Mutating a minibinder against a DUF177 domain-containing protein

The target was a DUF177 domain-containing protein from Campylobacterales.

Target sequence: MKIEFRKLPTVKKDFSTSLLSVKFEGTFCKISSTLAKFETTLRGTIECACCRCSETDTLDLDETFDFLVSDRVHKNEESEDLIIELNNDIIDFDEIIQSEVASFQSEYYLCDTCKENNEDFEKEF

Starting binder sequence: GYFEEIKRELRELIRQLREGADPYEGIRELKRILFKYRRYISDPEEKKILRKLRFRFYLIALRKMQ

Predicted structure:
């Protein structure tokens, strides 16, 4: 699902879209000529792999995901506010879902079996 | 401590991507950093902040791979 930034309404509008067994839904609206606010959730399941044995497992997602979208480059970022800078005035929801899923999949993960067998990991402190 | 050091390294990766670094090399380096510090971040708020940095990293990296 893609929308143009210029076409965003100033009143809150509901949206719901999905990709990769993940549902991305919430509201959006323009708050200025250069900013829009998204108040969203990501729900579903994603695949992960144990970093040691590569066995596939699943993670349940149920996350609030609030952010701003801008058609301009911003250098003055505060660490707690996420601002997504657009390419070519396009909001690509699939790109946002894929990036958030990748961020969760990048966590270091050991399955229960590898945790029990990896006691040297705890002794390296 | 370690949280500030990880943040600095992730921000540097993001800067390098914006300046034209190879996204596949960036992903390998990201995984190396996360593995290096895997035992030193347990605070939920710190994990949340680091995940936001990883989201920004992947947004830029995936855009460059298209």
């Amino acid at each position: 699902m893609k929308i143009e930034f210029r076409k965003l309404p100033t009143v809150k509008k509901d949206f719901s879209t999905s990709l990769l067994s993940v549902k991305f839904e919430g509201t959006f609206c323009k708050i200025s000529s250069t900013l829009a606010k998204f108040e969203t959730t990501l729900r579903g399941t994603i695949e992960c792999a144990c970093c040691r044995c590569s066995e596939t497992d699943t993670l349940d997602l149920d996350e609030t995901f609030d952010f701003l979208v801008s058609d301009r480059v911003h250098k003055n970022e505060e660490s707690e506010d996420l601002i997504i800078e657009l390419n070519n005035d396009i909001i690509d929801f699939d790109e946002i879902i894929q990036s958030e899923v990748a961020s969760f999949q990048s966590e270091y993960y050991l399955c229960d079996t590898c945790k029990e067998n990896n006691e040297d990991f705890e002794k390296e402190f | 401590g370690y949280f500030e050091e990880i943040k600095r390294e992730l921000r540097e990766l993001i800067r390098q991507l914006r300046e034209g670094a190879d996204p596949y090399e960036g992903i390998r380096e990201l995984k190396r950093i996360l593995f290096k510090y895997r035992r030193y971040i347990s605070d939920p708020e710190e994990k949340k902040i680091l995940r936001k940095l990883r989201f920004r990293f992947y947004l830029i990296a995936l855009r460059k791979m298209q």

All structures and outcomes here were computed, and none was measured in an assay.

According to the structural model, the binder mutations Leu34Asn/Arg38His left binding essentially unchanged. Asn34 replaced packing against target Ser106 with a hydrogen bond to its backbone, while His38 packed on target Tyr108 as arginine had. The starting design remained the baseline.

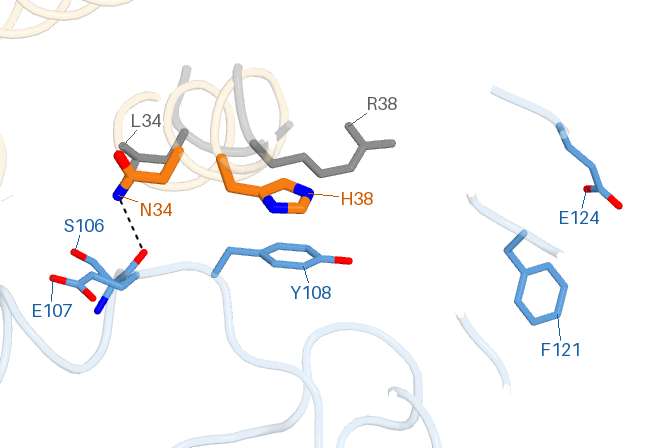
Leu34Asn/Arg38His near target Ser106 and Tyr108, with old side chains gray, new ones orange and target residues blue. In every panel, a dashed line is a polar contact in that particular model; only those that persist from model to model count as bonds in the text.

When introduced into the baseline, Arg54Asn/Phe55Asn/Tyr58Leu was predicted to impair binding. All three sites lay in the binder's third helix. Asn54 lost arginine's salt bridge to target Glu107, and Leu58 no longer reached target Ser99 or Ser106. Asn55 formed hydrogen bonds but gave up packing on target Phe65, Ile84 and Ile96, probably a poor exchange against such hydrophobic residues.

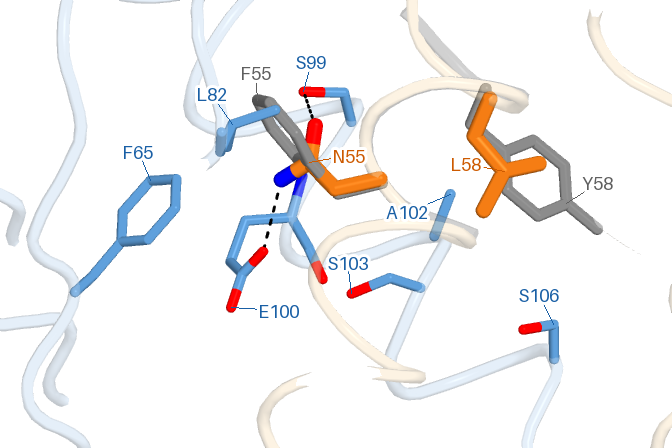
Phe55Asn and Tyr58Leu with target Phe65, Ser99 and Ser106.

The expected effect of Arg38Ile/Phe55Leu on affinity was detrimental. Ile38 kept the contact with target Tyr108, but the smaller Leu55 lost target Phe65, Ile84 and Ile96. Neighboring Arg54 also lost its hydrogen bonds to target Ser103 and Ser106.

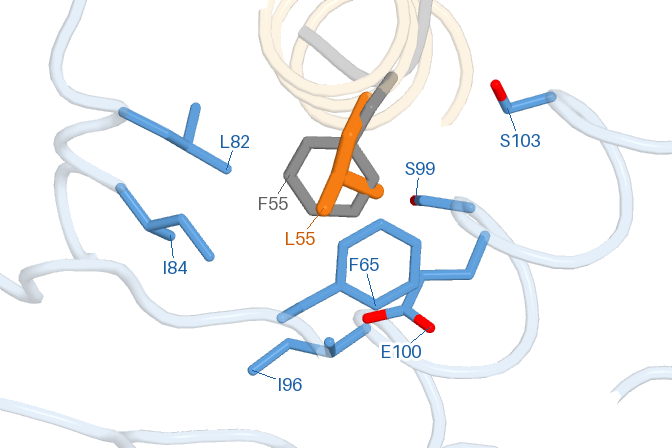
Phe55Leu among target Phe65, Ile84 and Ile96.

In the model, Phe55Leu/Arg63Asn left binding about the same. This time Leu55 retained target Phe65, and Asn63 hydrogen-bonded to target Glu95 in place of a salt bridge. New contacts from binder Arg51 to target Glu63 and Thr64 may have offset the losses. The baseline was kept.

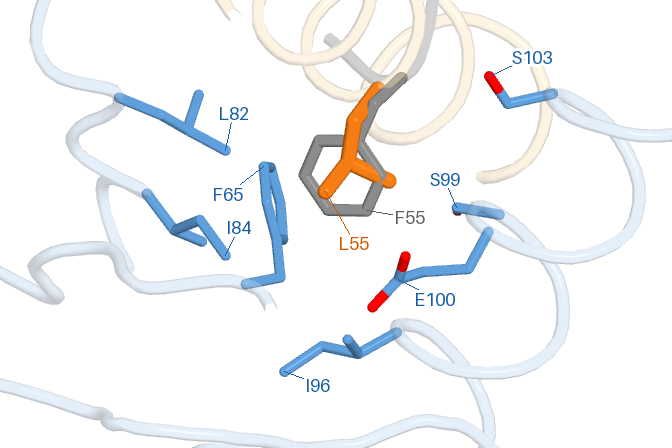
Phe55Leu beside target Phe65, Leu82 and Glu100.

Introducing Arg54Thr/Phe55Tyr/Tyr58Arg was predicted to impair binding severely. The original residues had covered the target helix around Ser99 and Ser103, along with the adjoining hydrophobic patch. The mutant could not be placed reliably on the target, so its contacts offered no explanation.

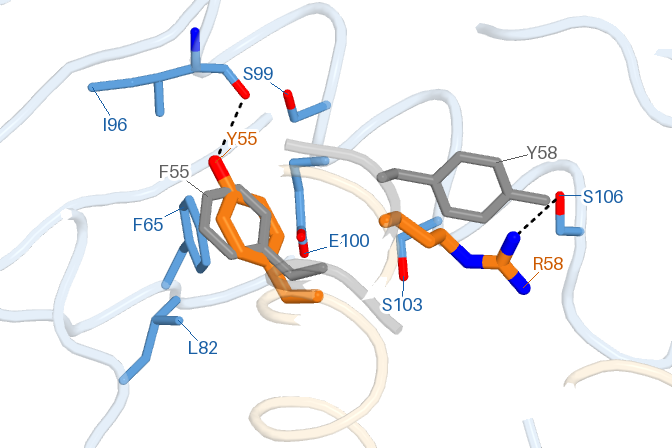
Phe55Tyr and Tyr58Arg with target Phe65, Ser99 and Ser103.

For Arg38Ala/Arg51Met/Leu62Lys, the computed effect on affinity was unfavorable. Met51 packed on target Phe65 and Phe104 but, being uncharged, could not keep the salt bridge to target Glu100. Ala38 only grazed target Tyr108, and Lys62 loosened the contact with target Gln98. Any of these losses could have contributed.

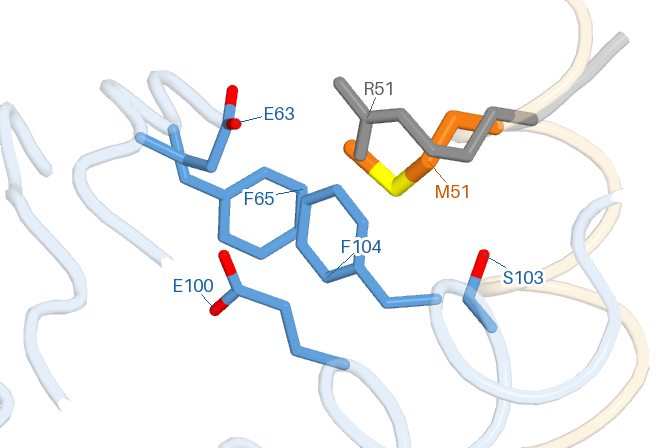
Arg51Met near target Phe65, Glu100 and Phe104.

According to the model, Arg51His/Leu59Lys/Leu62Phe greatly decreased binding. His51 traded the salt bridge to target Glu100 for hydrogen bonds, Lys59 paired with target Glu95, and Phe62 extended its packing to target Ser99 and Ala102. These contacts did not explain so large a decline, although placing a charge against hydrophobic target Ile84 may have been costly.

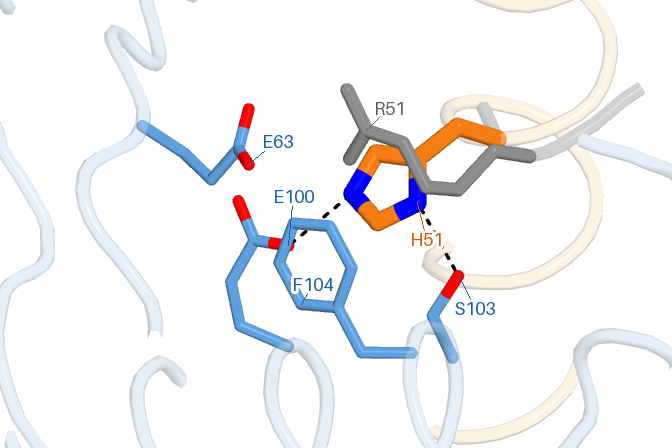
Arg51His near target Glu100, Ser103 and Phe104.

In this binder, Arg11Lys/Leu62Lys was predicted to have little effect, and the baseline stood. Arg11, in the first helix, had only brushed target Ser79, and its replacement made no lasting contact. Lys62 packed on target Gln98 as leucine had, suggesting that a long aliphatic stem sufficed there.

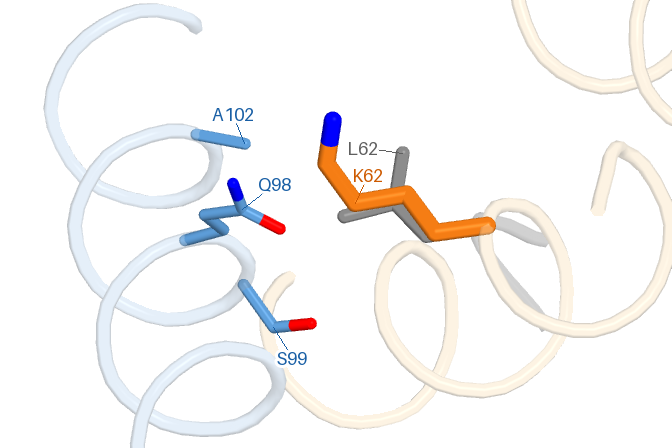
Leu62Lys beside target Gln98, Ser99 and Ala102.

No appreciable effect on affinity was expected from Phe35Ile/Leu59Tyr. Ile35 preserved the packing on target Tyr108, so an aromatic ring seemed dispensable there. Tyr59 kept target Ile84 and Ser99 but lost Glu95. Neither mutation was carried forward.

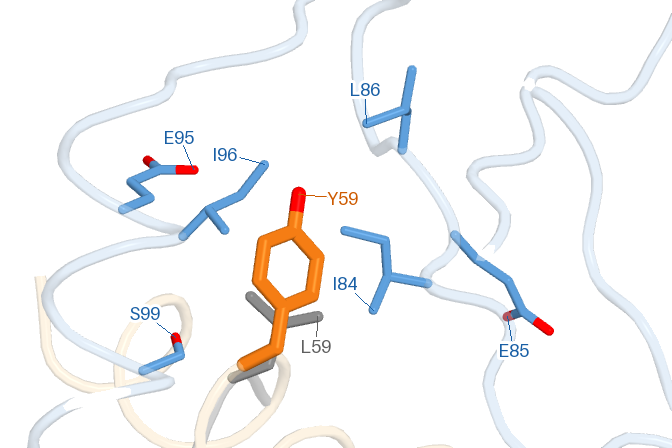
Leu59Tyr with target Ile84, Glu95 and Ser99.

The structural model indicated that Lys31Tyr/Lys52Asn/Leu59Trp increased binding. Tyr31 packed on target Ser106, where lysine had made no stable contact. Asn52 exchanged a hydrogen bond to the backbone of target Glu80 for packing on target Leu82. Trp59 kept target Ile84 and Glu95, reached Leu86 and Ile96, and hydrogen-bonded to the Glu85 backbone, which binder Arg63 released. An indole, with its broad nonpolar face and hydrogen bond donor, plausibly suited this site, but its contribution was not isolated. This design became the baseline.

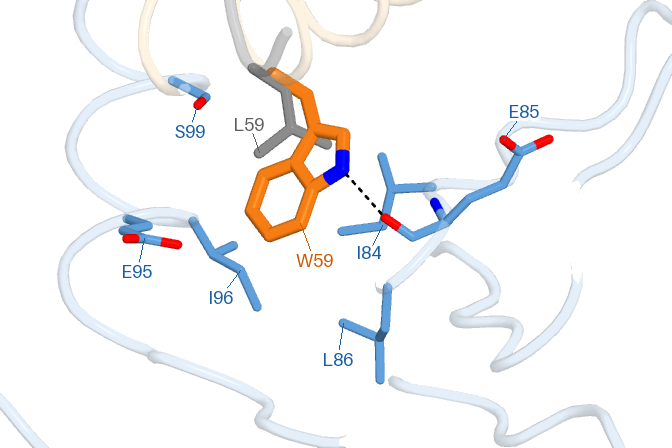
Leu59Trp among target Ile84, Glu85, Leu86 and Ile96.

When added to the new baseline, Leu34Phe/Phe55Leu was predicted to weaken binding. Phe34 lost leucine's contact with target Ser106. Leu55 picked up target Phe67 but lost Phe65, Leu82 and Ile96, again suggesting that it covered the hydrophobic patch less fully than phenylalanine.

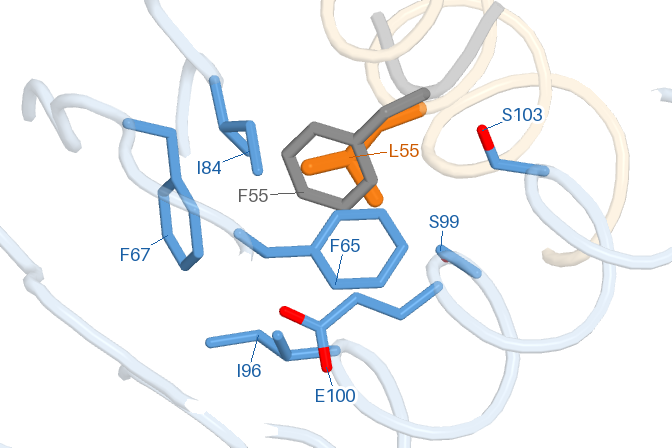
Phe55Leu with target Phe65, Phe67 and Ile96.

The expected effect of Arg51Pro/Arg56Asn on affinity was strongly detrimental. The mutations removed salt bridges to target Glu63 and Glu77, respectively, and most of the packing at both sites. Proline, which lacks a backbone amide hydrogen, may also have strained the third helix.

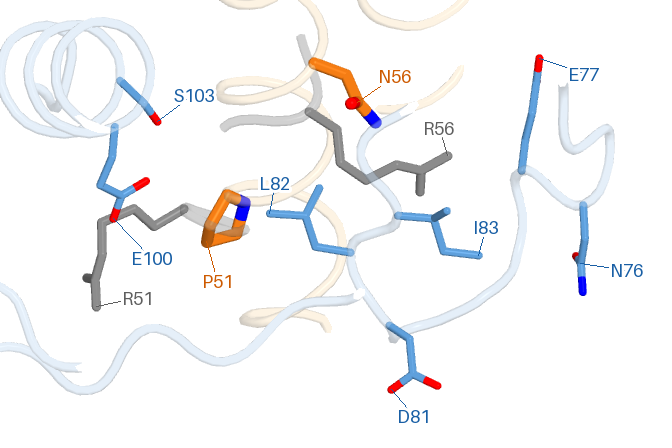
Arg51Pro and Arg56Asn near target Glu77, Leu82 and Ser103.

According to the model, Leu34Lys/Arg38His increased binding. Lys34, in the second helix, packed on target Glu107 and Tyr108 rather than Ser106, bringing a positive charge to an acidic region. His38 kept target Tyr108 but lost a salt bridge to Glu122, while binder Arg51 gained one to target Glu107. Arg38His had appeared in a neutral design earlier, which hinted at a role for Lys34, although the backgrounds differed. Both mutations joined the baseline.

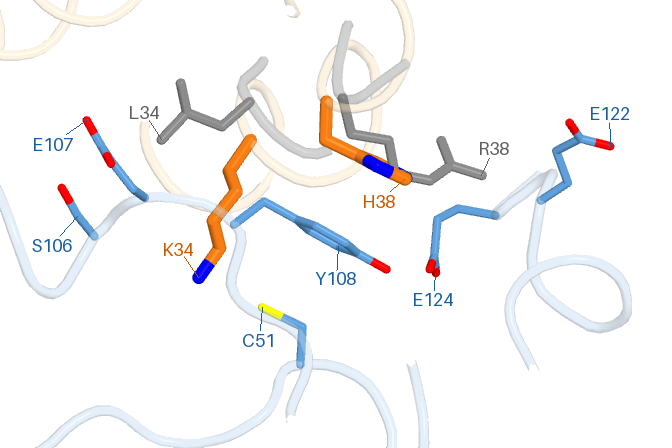
Leu34Lys/Arg38His beside target Glu107, Tyr108 and Glu122.

Once introduced, Tyr58Met/Trp59Leu was predicted to impair binding. Met58 kept target Ser99 and Ala102 but lost Ser103 and Ser106, small residues against which a flat ring could lie closely. Leu59 gave up target Leu86 and Ile96, while binder Arg63 recovered its hydrogen bond to the backbone of target Glu85.

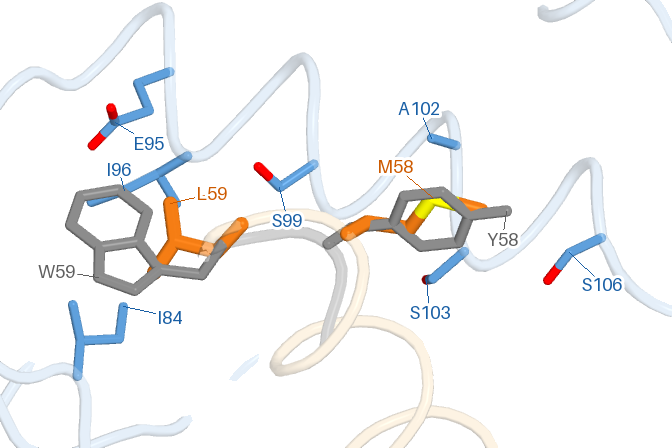
Tyr58Met/Trp59Leu with target Ile96, Ser103 and Ser106.

For Phe35His/Trp59Leu, little change in affinity was expected, and the baseline was retained. His35 packed on target Cys51 and Tyr108 as phenylalanine had. Leu59 shed the same contacts as before, with Arg63 again stepping in. This tolerance pointed to Tyr58Met as the likelier cause of the preceding decline.

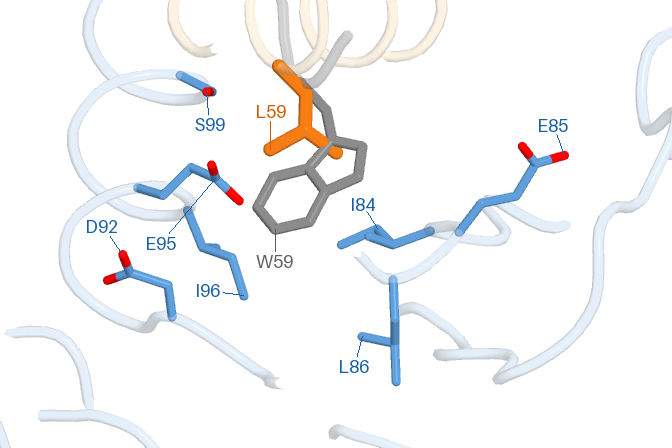
Trp59Leu among target Ile84, Leu86 and Ile96.

In the structural model, Arg56Lys/Tyr58Met/Trp59Leu decreased binding. Lys56 exchanged packing on target Leu82 for a hydrogen bond to the backbone of target Ile83. This did not rescue the other two mutations, and Met58 again fell short of target Ser103 and Ser106.

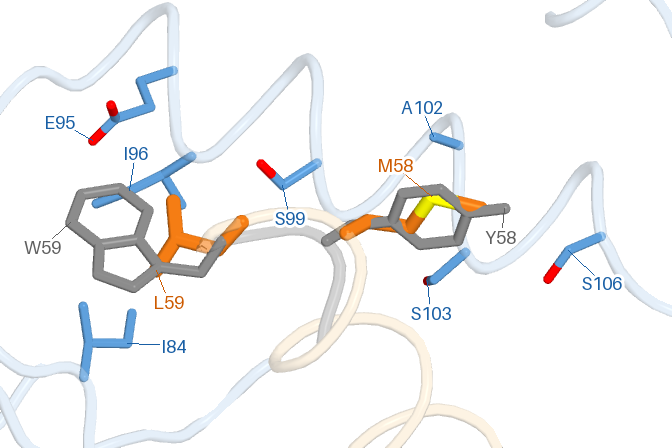
Tyr58Met/Trp59Leu near target Ile84, Ser99 and Ala102.

When placed in the baseline, Phe35His/Arg56Lys had no clear effect on predicted binding and was not adopted. His35 preserved its predecessor's packing, while Lys56 both packed on target Leu82 and bonded to the Ile83 backbone. Both mutations appeared to be conservative.

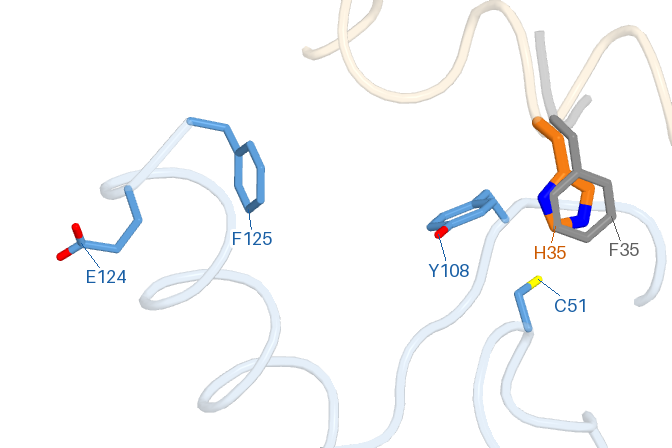
Phe35His beside target Cys51 and Tyr108.

The computed effect of Lys7His/Tyr58Ile on affinity was strongly detrimental. His7 lost lysine's salt bridge to target Glu80. Ile58 no longer reached target Ser106, and binder Phe55 lost target Ile96. A beta-branched side chain may have fitted the helix poorly, but the two mutations were not tested apart.

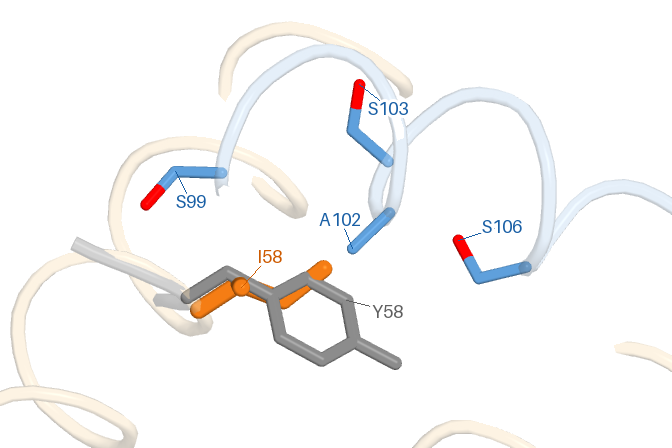
Tyr58Ile along target Ser99, Ala102, Ser103 and Ser106.

The best design therefore carried Lys31Tyr/Leu34Lys/Arg38His/Lys52Asn/Leu59Trp. It had a confidently modelled interface and was predicted to bind far better than the starting design.

Final binder sequence: GYFEEIKRELRELIRQLREGADPYEGIRELYRIKFKYHRYISDPEEKKILRNLRFRFYWIALRKMQ

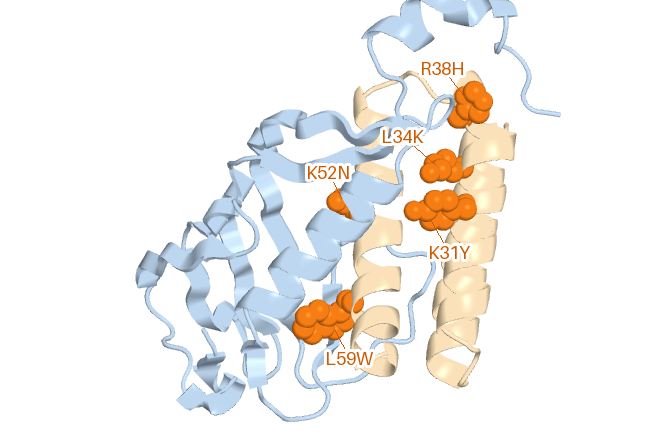
The final complex, with the target pale blue, the binder pale orange and the mutated side chains as orange spheres.

Overall, the predictions favored an aromatic core on the binder's third helix. Phe55 covered target Phe65, Leu82, Ile84 and Ile96, and designs replacing it usually fared worse. Tyr58 lay along the target helix from Ser99 to Ser106, and every design replacing it declined, though always with other mutations present. At position 59, tryptophan reached furthest into the hydrophobic patch, but leucine was tolerated.

Around this core, the predictions favored positive side chains facing the acidic target: Arg51 near Glu63 and Glu107, Arg54 near Glu107, and possibly Lys7 near Glu80 and Lys34 beside Glu107. Binder positions 35, 38 and 62 accepted varied side chains that kept their packing on target Tyr108 or Gln98. The changes to avoid were those found in the designs predicted to bind less well: smaller or more polar residues at 55, loss of the ring at 58, lysine at 59, and removal of the arginines at 51 and 54.